Client: How does a nanobody grip a helical surface where greasy side chains sit among charges of both signs? My target is an ArsR family transcriptional regulator from a Candidatus Bathyarchaeota archaeon.

Target sequence: MKLRLVASSILDILEREGAGEEEEIYKQIQRLHGDIDRRMFEELLMCLEIQGLIRVSDLSRDRRRIEPVRSEGWGSSSEI

Starting nanobody: QVQLVESGGGLVQAGGSLRLSCAASGLTISDYLMGWFRQAPGKEREFVAAIFQSVPPNYADSVKGRFTISRDNSKNTQYLQMNSLKPEDTAVYYCAARSIFSRSSSRGLEYWGQGTQVTVSS

Predicted complex (target, then binder):
């Protein structure tokens, strides 16, 4: 499994939809890539967040919202 | 109580190497994202490296190819091998841990060490 392709798919989903609930994005990613488990998905989201490509926020205790970061990008966030 | 203790910092000449260690207690490092951040005087803290359980490690572009993050789960310790050091690597280096599976309103609890000074002279 190529994790870079999975990361691109996450970003493509966010580009099309603007934002999404973590569970819905996970289900879409499982449909596209088949063999990603929850731990891998969570770790990949953390990679994208560290790189400043996504922002993750809580909708409720067990639900999270994921949105793309569209500012000057830079590969890392300098503006919060 | 969670504690992260950095060691291995010091003064080194440009081109030299150092190996930083971060010993953890009160948490099991395999359950956490473990990482290194650094802060130079007058600058904001910046990401250096992160190590995961299932995906490859991540590095800041400025250190890629020179720094290697690793861990030893049996010693509950992570490491940062720093090679080909440059004066611009001078900073206080911080060990950090973040929960992978947080269920709180924040994305996990963040724990930080007190930092270890790395000084690279020309």
């Amino acid at each position: 499994m190529k994790l870079r392709l999975v990361a691109s798919s996450i970003l493509d989903i966010l580009e099309r939809e603007g934002a999404g609930e973590e569970e819905e994005i996970y289900k879409q990613i499982q449909r596209l890539h088949g063999d990603i488990d929850r731990r891998m998905f969570e770790e990949l989201l953390m990679c994208l967040e560290i790189q400043g490509l996504i922002r993750v926020s809580d909708l409720s205790r067990d639900r999270r919202r994921i949105e793309p970061v569209r500012s000057e990008g830079w590969g890392s966030s300098s503006e919060i | 109580q969670v504690q992260l203790v950095e060691s291995g910092g010091g003064l080194v000449q440009a081109g030299g190497s150092l190996r930083l260690s971060c010993a953890a207690s009160g948490l099991t490092i395999s359950d956490y994202l473990m990482g290194w951040f650094r802060q130079a005087p007058g600058k904001e803290r910046e990401f250096v490296a992160a190590i995961f359980q299932s995906v490859p490690p991540n590095y800041a572009d400025s250190v890629k190819g020179r720094f290697t993050i690793s861990r030893d789960n049996s010693k509950n310790t992570q490491y940062l091998q720093m090679n080909s050091l440059k004066p611009e690597d001078t900073a206080v280096y911080y060990c950090a841990a973040r929960s992978i599976f947080s269920r709180s309103s924040s994305r996990g609890l963040e724990y930080w060490g007190q930092g270890t000074q790395v000084t690279v002279s020309s």

Consultant: It has to cover the nonpolar groups without stranding the charges away from water. The starting design lies across target M46, C47 and I50, hydrogen-bonds to target E43 through its CDR2 backbone, and pairs its R98 and R107 with target E49. Numbering is sequential along each chain, not an antibody scheme. Every structure and change in binding here is predicted rather than measured.

Client: What do the binder substitutions Y32N, F101S and S102G do in the first round?

Consultant: Predicted binding is essentially unchanged, so the starting design stays. Position 32 has no steady contact either way. In CDR3, S101 gives up packing against target R39 and E42, and G102 loses a backbone hydrogen bond to target R64, which suggests these contacts are dispensable.

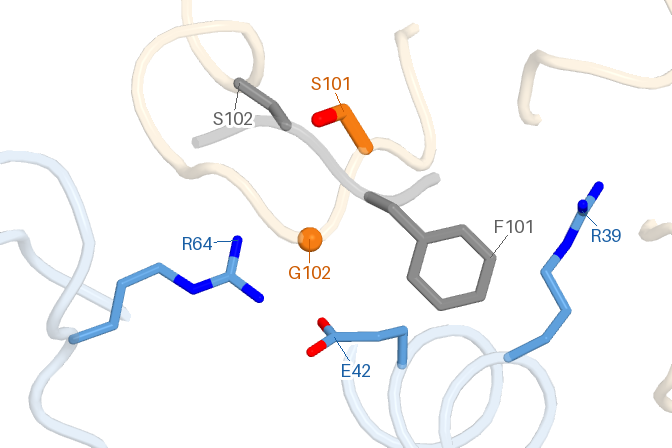
F101S and S102G near target R39, E42 and R64, with old side chains gray, new ones orange and target residues blue. Each close-up shows one of several predicted models, with close polar atoms joined by dashes; the text follows the consensus of the predictions, so the two can differ.

Client: What about L33V in CDR1?

Consultant: Predicted affinity rises, making this the current lead. Leucine touches target M46 and I50, while the shorter valine keeps only M46, and binder I100 also leaves M46. The contacts don't explain the gain.

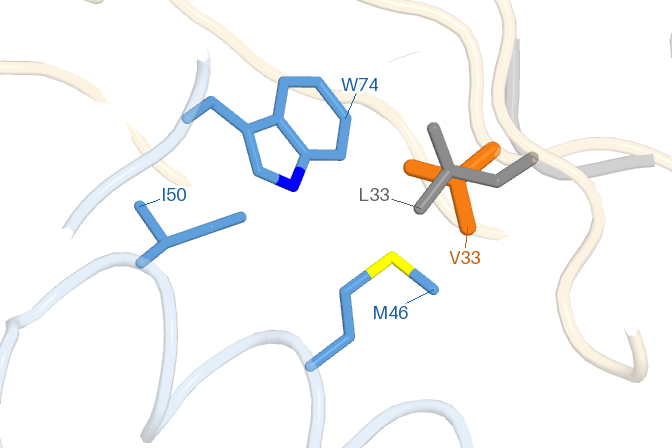
L33V beside target M46, I50 and W74.

Client: And S30D with S99D?

Consultant: The pair is predicted to be very harmful, leaving no reliable placement on the target. In the current lead, the S30 backbone bonds to target R39 and S99 grazes target M46. New carboxylates may be unwelcome near this helix's glutamates, but neither substitution is isolated.

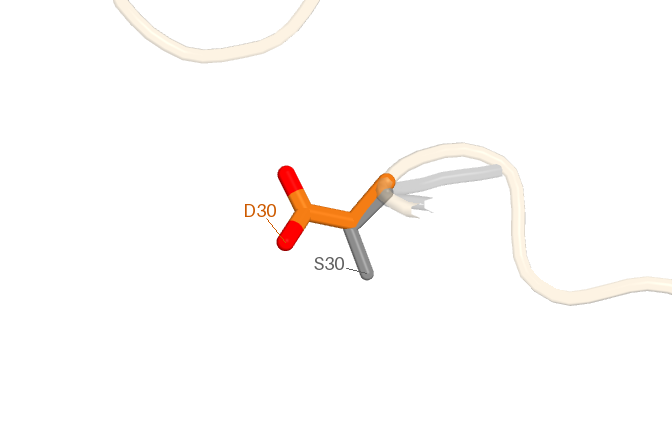
S30D, overlaid on the earlier pose.

Client: How do F101W and S102G fare?

Consultant: They are predicted to be harmless, without displacing the current lead. Tryptophan keeps phenylalanine's contact with target E42 but not R39, and position 102 still only brushes target R64.

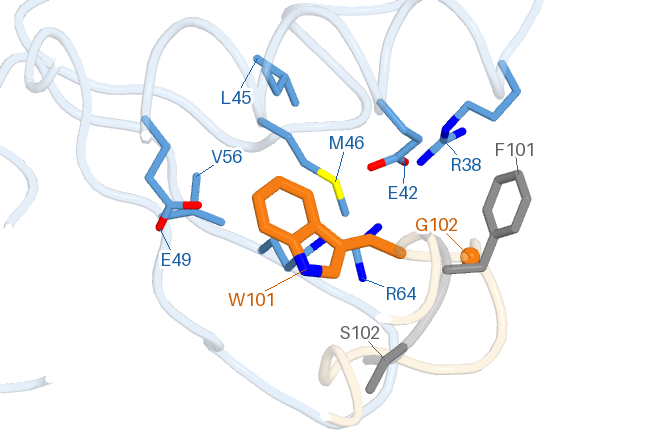
F101W and S102G with target residues including R38, E42 and R64.

Client: What happens with S30Q, V55H and R98M?

Consultant: Predicted affinity falls steeply, and no dependable pose emerges. Binder V55 ordinarily rests against target L3 and E43, R98 pairs with target E49, and S30 bonds to target R39. Histidine may fit poorly and methionine cannot form a salt bridge, though the causes can't be separated.

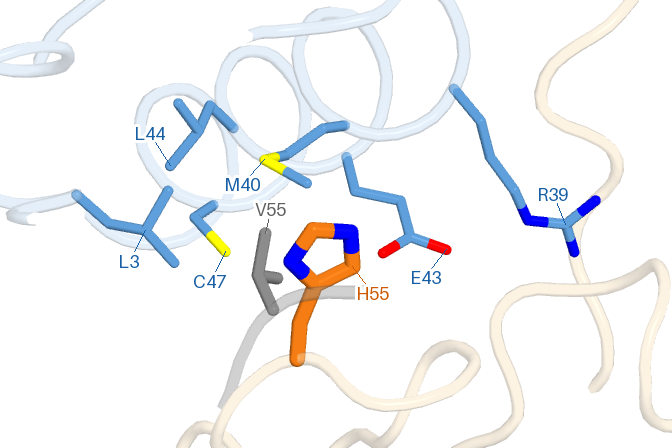
V55H on the earlier pose, among target L3, M40, E43 and L44.

Client: And N58W alone, in CDR2?

Consultant: It underperforms in silico. Asparagine touches target C47, whereas tryptophan also reaches L3, R4, A7 and L44. The pose shifts, taking binder Q53 off target R39 and binder S54 off target M40. The bulky ring seems to win contacts at the expense of the overall fit.

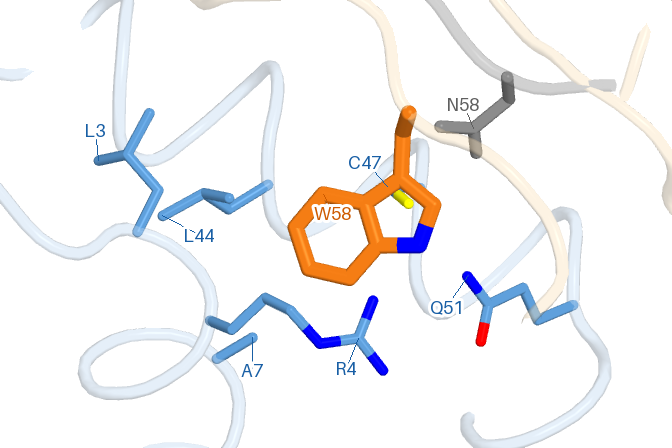
N58W with target L3, R4, A7, L44, C47 and Q51.

Client: What comes of F52Y, P56H and R103Y?

Consultant: Predicted binding is greatly reduced, with no trustworthy pose. In the current lead, F52 covers target E43, M46 and C47, P56 meets target L3, and R103 skims target R61, D62 and R64. Polar groups could disturb the CDR2 packing, but any of the substitutions might be responsible.

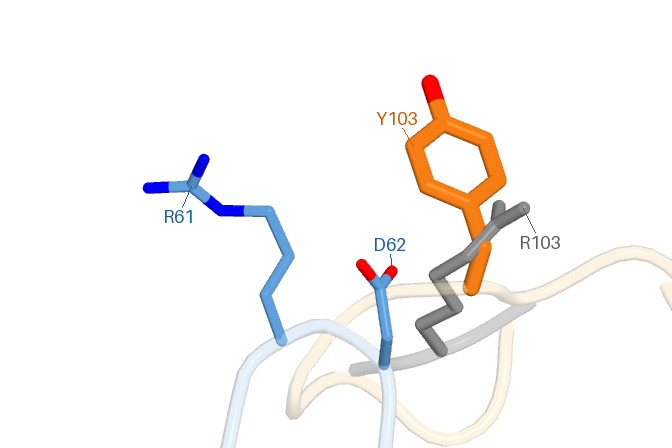
R103Y on the earlier pose, near target R61 and D62.

Client: Does S102D change anything?

Consultant: Predicted affinity holds steady, and the current lead stays. Like serine, aspartate only grazes target R64, forming no salt bridge. Binder R103 meanwhile comes near the like-charged target R38.

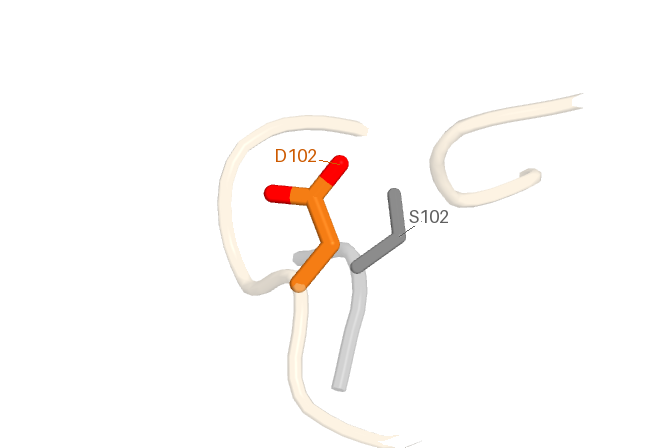
S102D in the binder's CDR3.

Client: What about its neighbor, R103F?

Consultant: That variant is predicted to bind far more weakly and cannot be placed reliably. The arginine makes only glancing contact with target R61, D62 and R64, so the contacts don't account for the loss. Perhaps an aromatic ring suits this charged edge poorly, or reshapes CDR3.

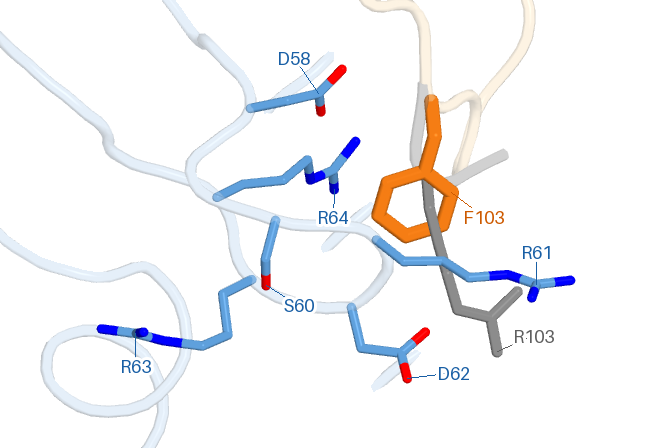
R103F near target D58, R61, D62 and R64.

Client: And F52L in CDR2?

Consultant: Predicted affinity falls. Leucine keeps target E43 but loses M46 and C47, and a new hydrogen bond from binder S54 to E43 apparently doesn't compensate. The broad phenyl ring probably covers those sulfur-containing side chains better.

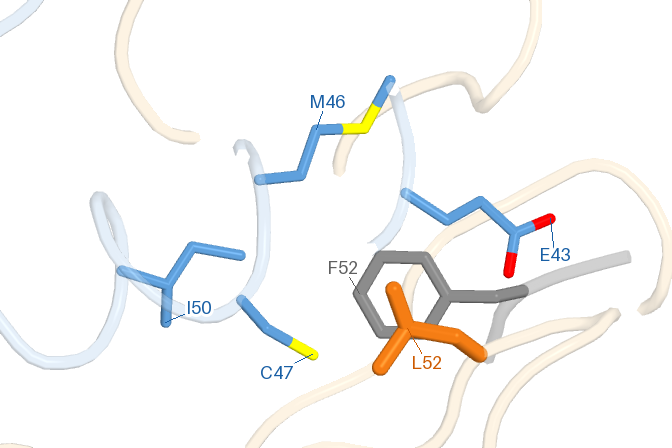
F52L facing target E43, M46, C47 and I50.

Client: How does G108N do?

Consultant: Predicted binding is about the same, so it isn't kept. Neither residue at this CDR3 position holds a steady contact. Elsewhere, binder F101 leaves target E42 and binder R98 nears target R64, at no evident cost.

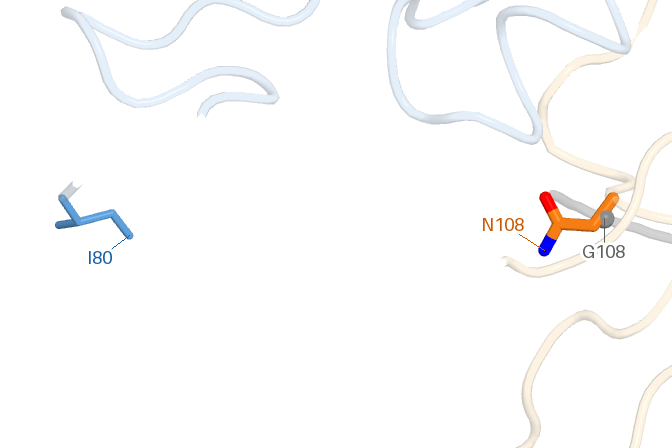
G108N with target I80.

Client: And S104V?

Consultant: It is predicted to be harmless, and the current lead stands. Serine has no lasting contact and valine merely brushes target D58, so this part of CDR3 looks peripheral.

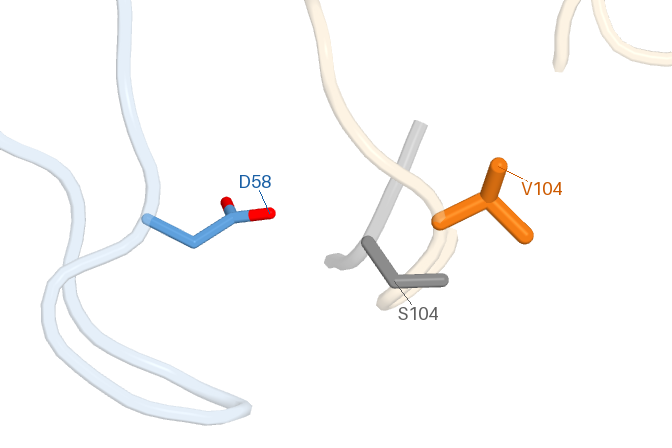
S104V beside target D58.

Client: What of the round with F52H, Q53Y and R98Y?

Consultant: It underperforms severely in silico, yielding no credible pose. It replaces the ring on target M46 and C47 with a more polar one, alters the side chain against target R39, and removes R98's salt bridge to target E49. Each could contribute.

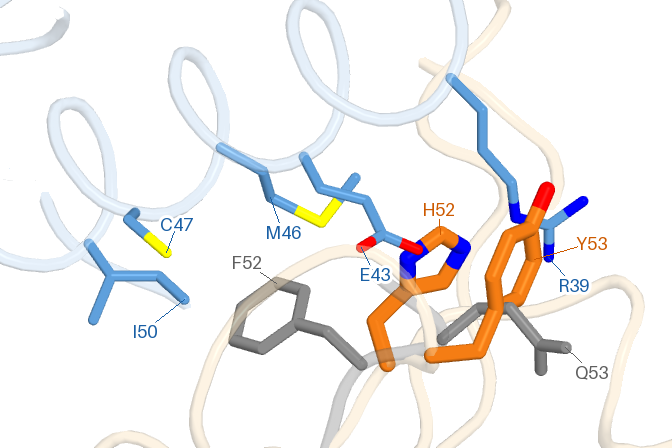
F52H and Q53Y on the earlier pose, with target R39, E43, M46 and C47.

Client: How about S54V, I100L and L109F?

Consultant: Predicted binding is improved, and all three enter the current lead. In CDR2, V54 keeps serine's contact with target M40 and backbone bond to E43, adding packing against R39 and E43. In CDR3, L100 extends from target R39 to E42 and E43, while F109 reaches target I50 where leucine has no steady contact. Charged side chains have nonpolar stems, and covering these along with I50 plausibly explains the shared gain.

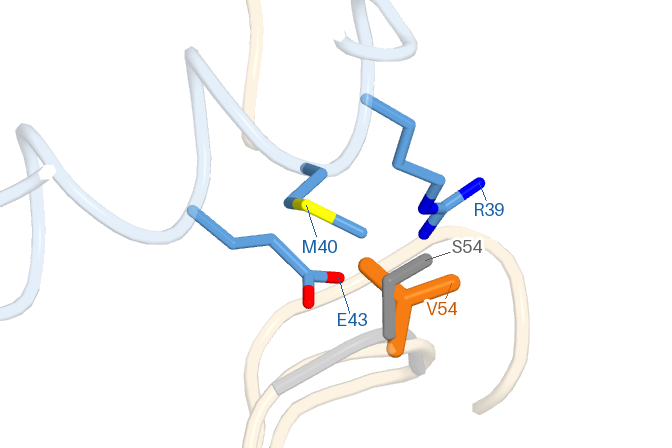
S54V against target R39, M40 and E43.

Client: What do V55K and R98K do?

Consultant: Together they are predicted to be harmful. K55 keeps the backbone bond to target E43 but trades L3 and L44 for M40, C47 and I80. K98 still touches target M46 but loses the E49 salt bridge despite keeping its charge. The pose shifts and binder F52 leaves M46, so disturbed packing may share the blame.

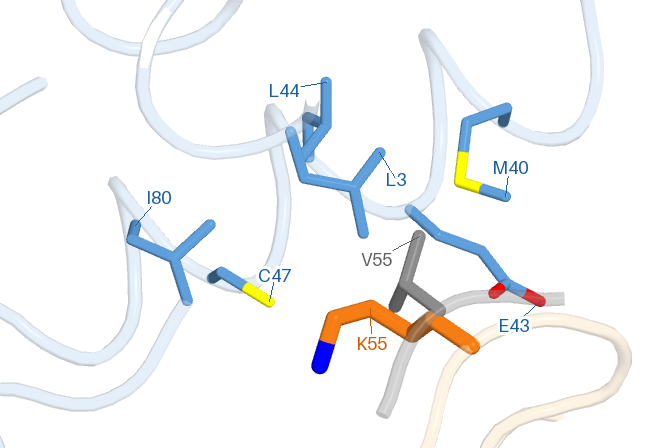
V55K among target L3, M40, E43, L44, C47 and I80.

Client: And F52D with L100I?

Consultant: Predicted affinity falls sharply, with no convincing pose. L100I restores the starting residue where leucine meets target R39, E42 and E43. F52D swaps a packed ring for a negative charge beside target E43, making it the likelier culprit, though this round doesn't isolate it.

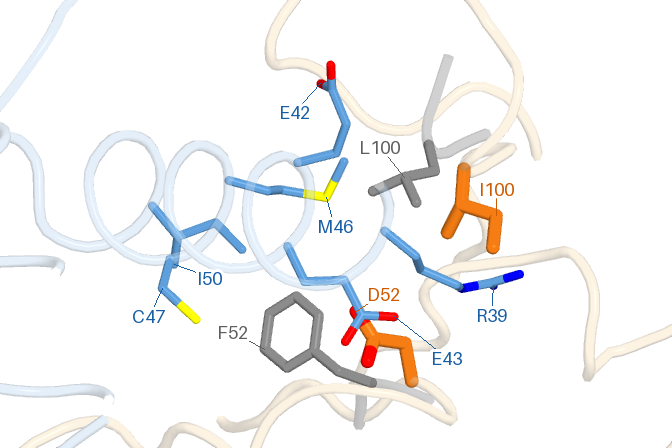
L100I and F52D on the earlier pose, with target R39, E42, E43, M46 and C47.

Client: What about F52L with R103K?

Consultant: This design is predicted to bind more weakly. L52 holds target E43 and C47 but not M46. In the current lead R103 forms a salt bridge with target E42, whereas lysine just skims target R61 and D62. The pose shifts, and binder V33 also loses M46. The result agrees with F52L alone, although lysine may contribute.

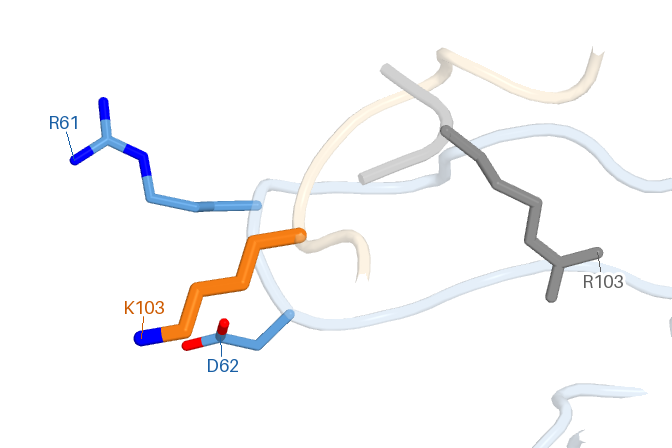
R103K near target R61 and D62, with the old binder overlaid on the new pose.

Client: And N58L with R98W?

Consultant: The pair outperforms the current lead in silico and is carried forward. L58 turns glancing contacts with target C47, I50 and Q51 into real packing. W98 gives up the salt bridge but lies across target M46, E49 and I50, while binder R107 regains its pairing with E49 and its contact with target V56. Binder L100 takes over from F52 on M46. The likely benefit is fuller cover of the nonpolar patch with E49 still partnered.

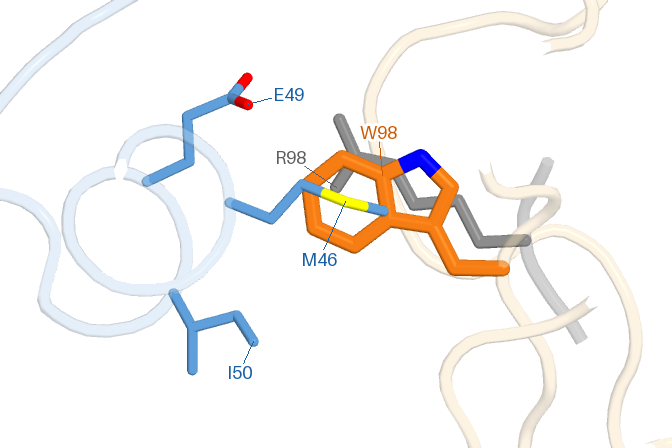
R98W over target M46, E49 and I50.

Client: How do Q53K and S105K fare?

Consultant: The variant is predicted to bind more tightly and becomes the current lead. K53 retains the backbone bond to target E43, K105 grazes target D58 where serine has no steady contact, and binder F101 leaves target E42. No new salt bridge appears, so attraction to those acidic residues is only a possible explanation.

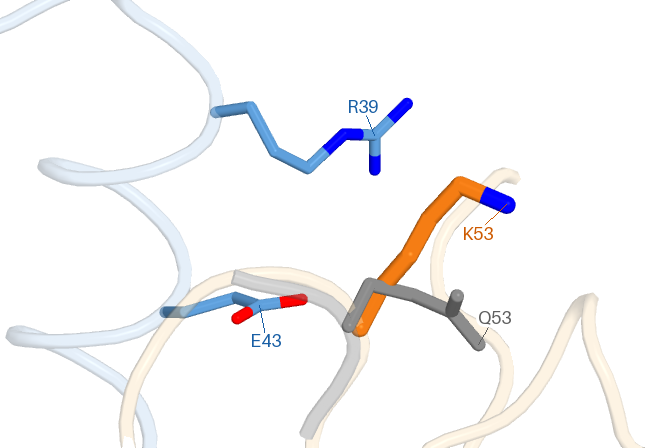
Q53K near target R39 and E43.

Client: Which design is best overall?

Consultant: That one, which far outperforms the start in silico. It carries L33V, Q53K, S54V, N58L, R98W, I100L, S105K and L109F.

Final sequence: QVQLVESGGGLVQAGGSLRLSCAASGLTISDYVMGWFRQAPGKEREFVAAIFKVVPPLYADSVKGRFTISRDNSKNTQYLQMNSLKPEDTAVYYCAAWSLFSRSKSRGFEYWGQGTQVTVSS

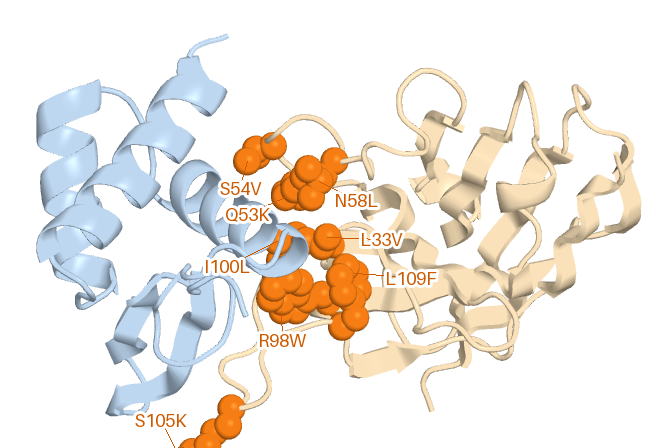
The final complex, with the target pale blue, the binder pale orange and side chains that differ from the start as orange spheres.

Client: So what does this target want from a binder?

Consultant: The predictions favor nonpolar cover over target M46, C47 and I50, supplied by aromatic binder residues F47, F52, W98 and F109 and aliphatic V33, L58 and L100. They also favor the backbone of binder positions 53 to 55 bonding to target E43, with compact V54 against target M40, and V55 and P56 against target L3. Target E49 keeps an arginine partner in the best design, binder R107. Lysines at binder 53 and 105 are favored as a pair; like most of the gains, theirs can't be assigned to one residue.

On the binder, the predictions argue against leucine at 52, tryptophan at 58 and phenylalanine at 103, each harmful alone. Every variant that replaces F52, V55 or R103 underperforms, as do aspartates at 30 and 99 together, though combined substitutions leave the blame uncertain. The changes tried at 32, 101, 102, 104 and 108 make little difference. Overall, the predictions favor hydrophobic side chains sized to fit the central helix, with the binder's charges kept around the rim.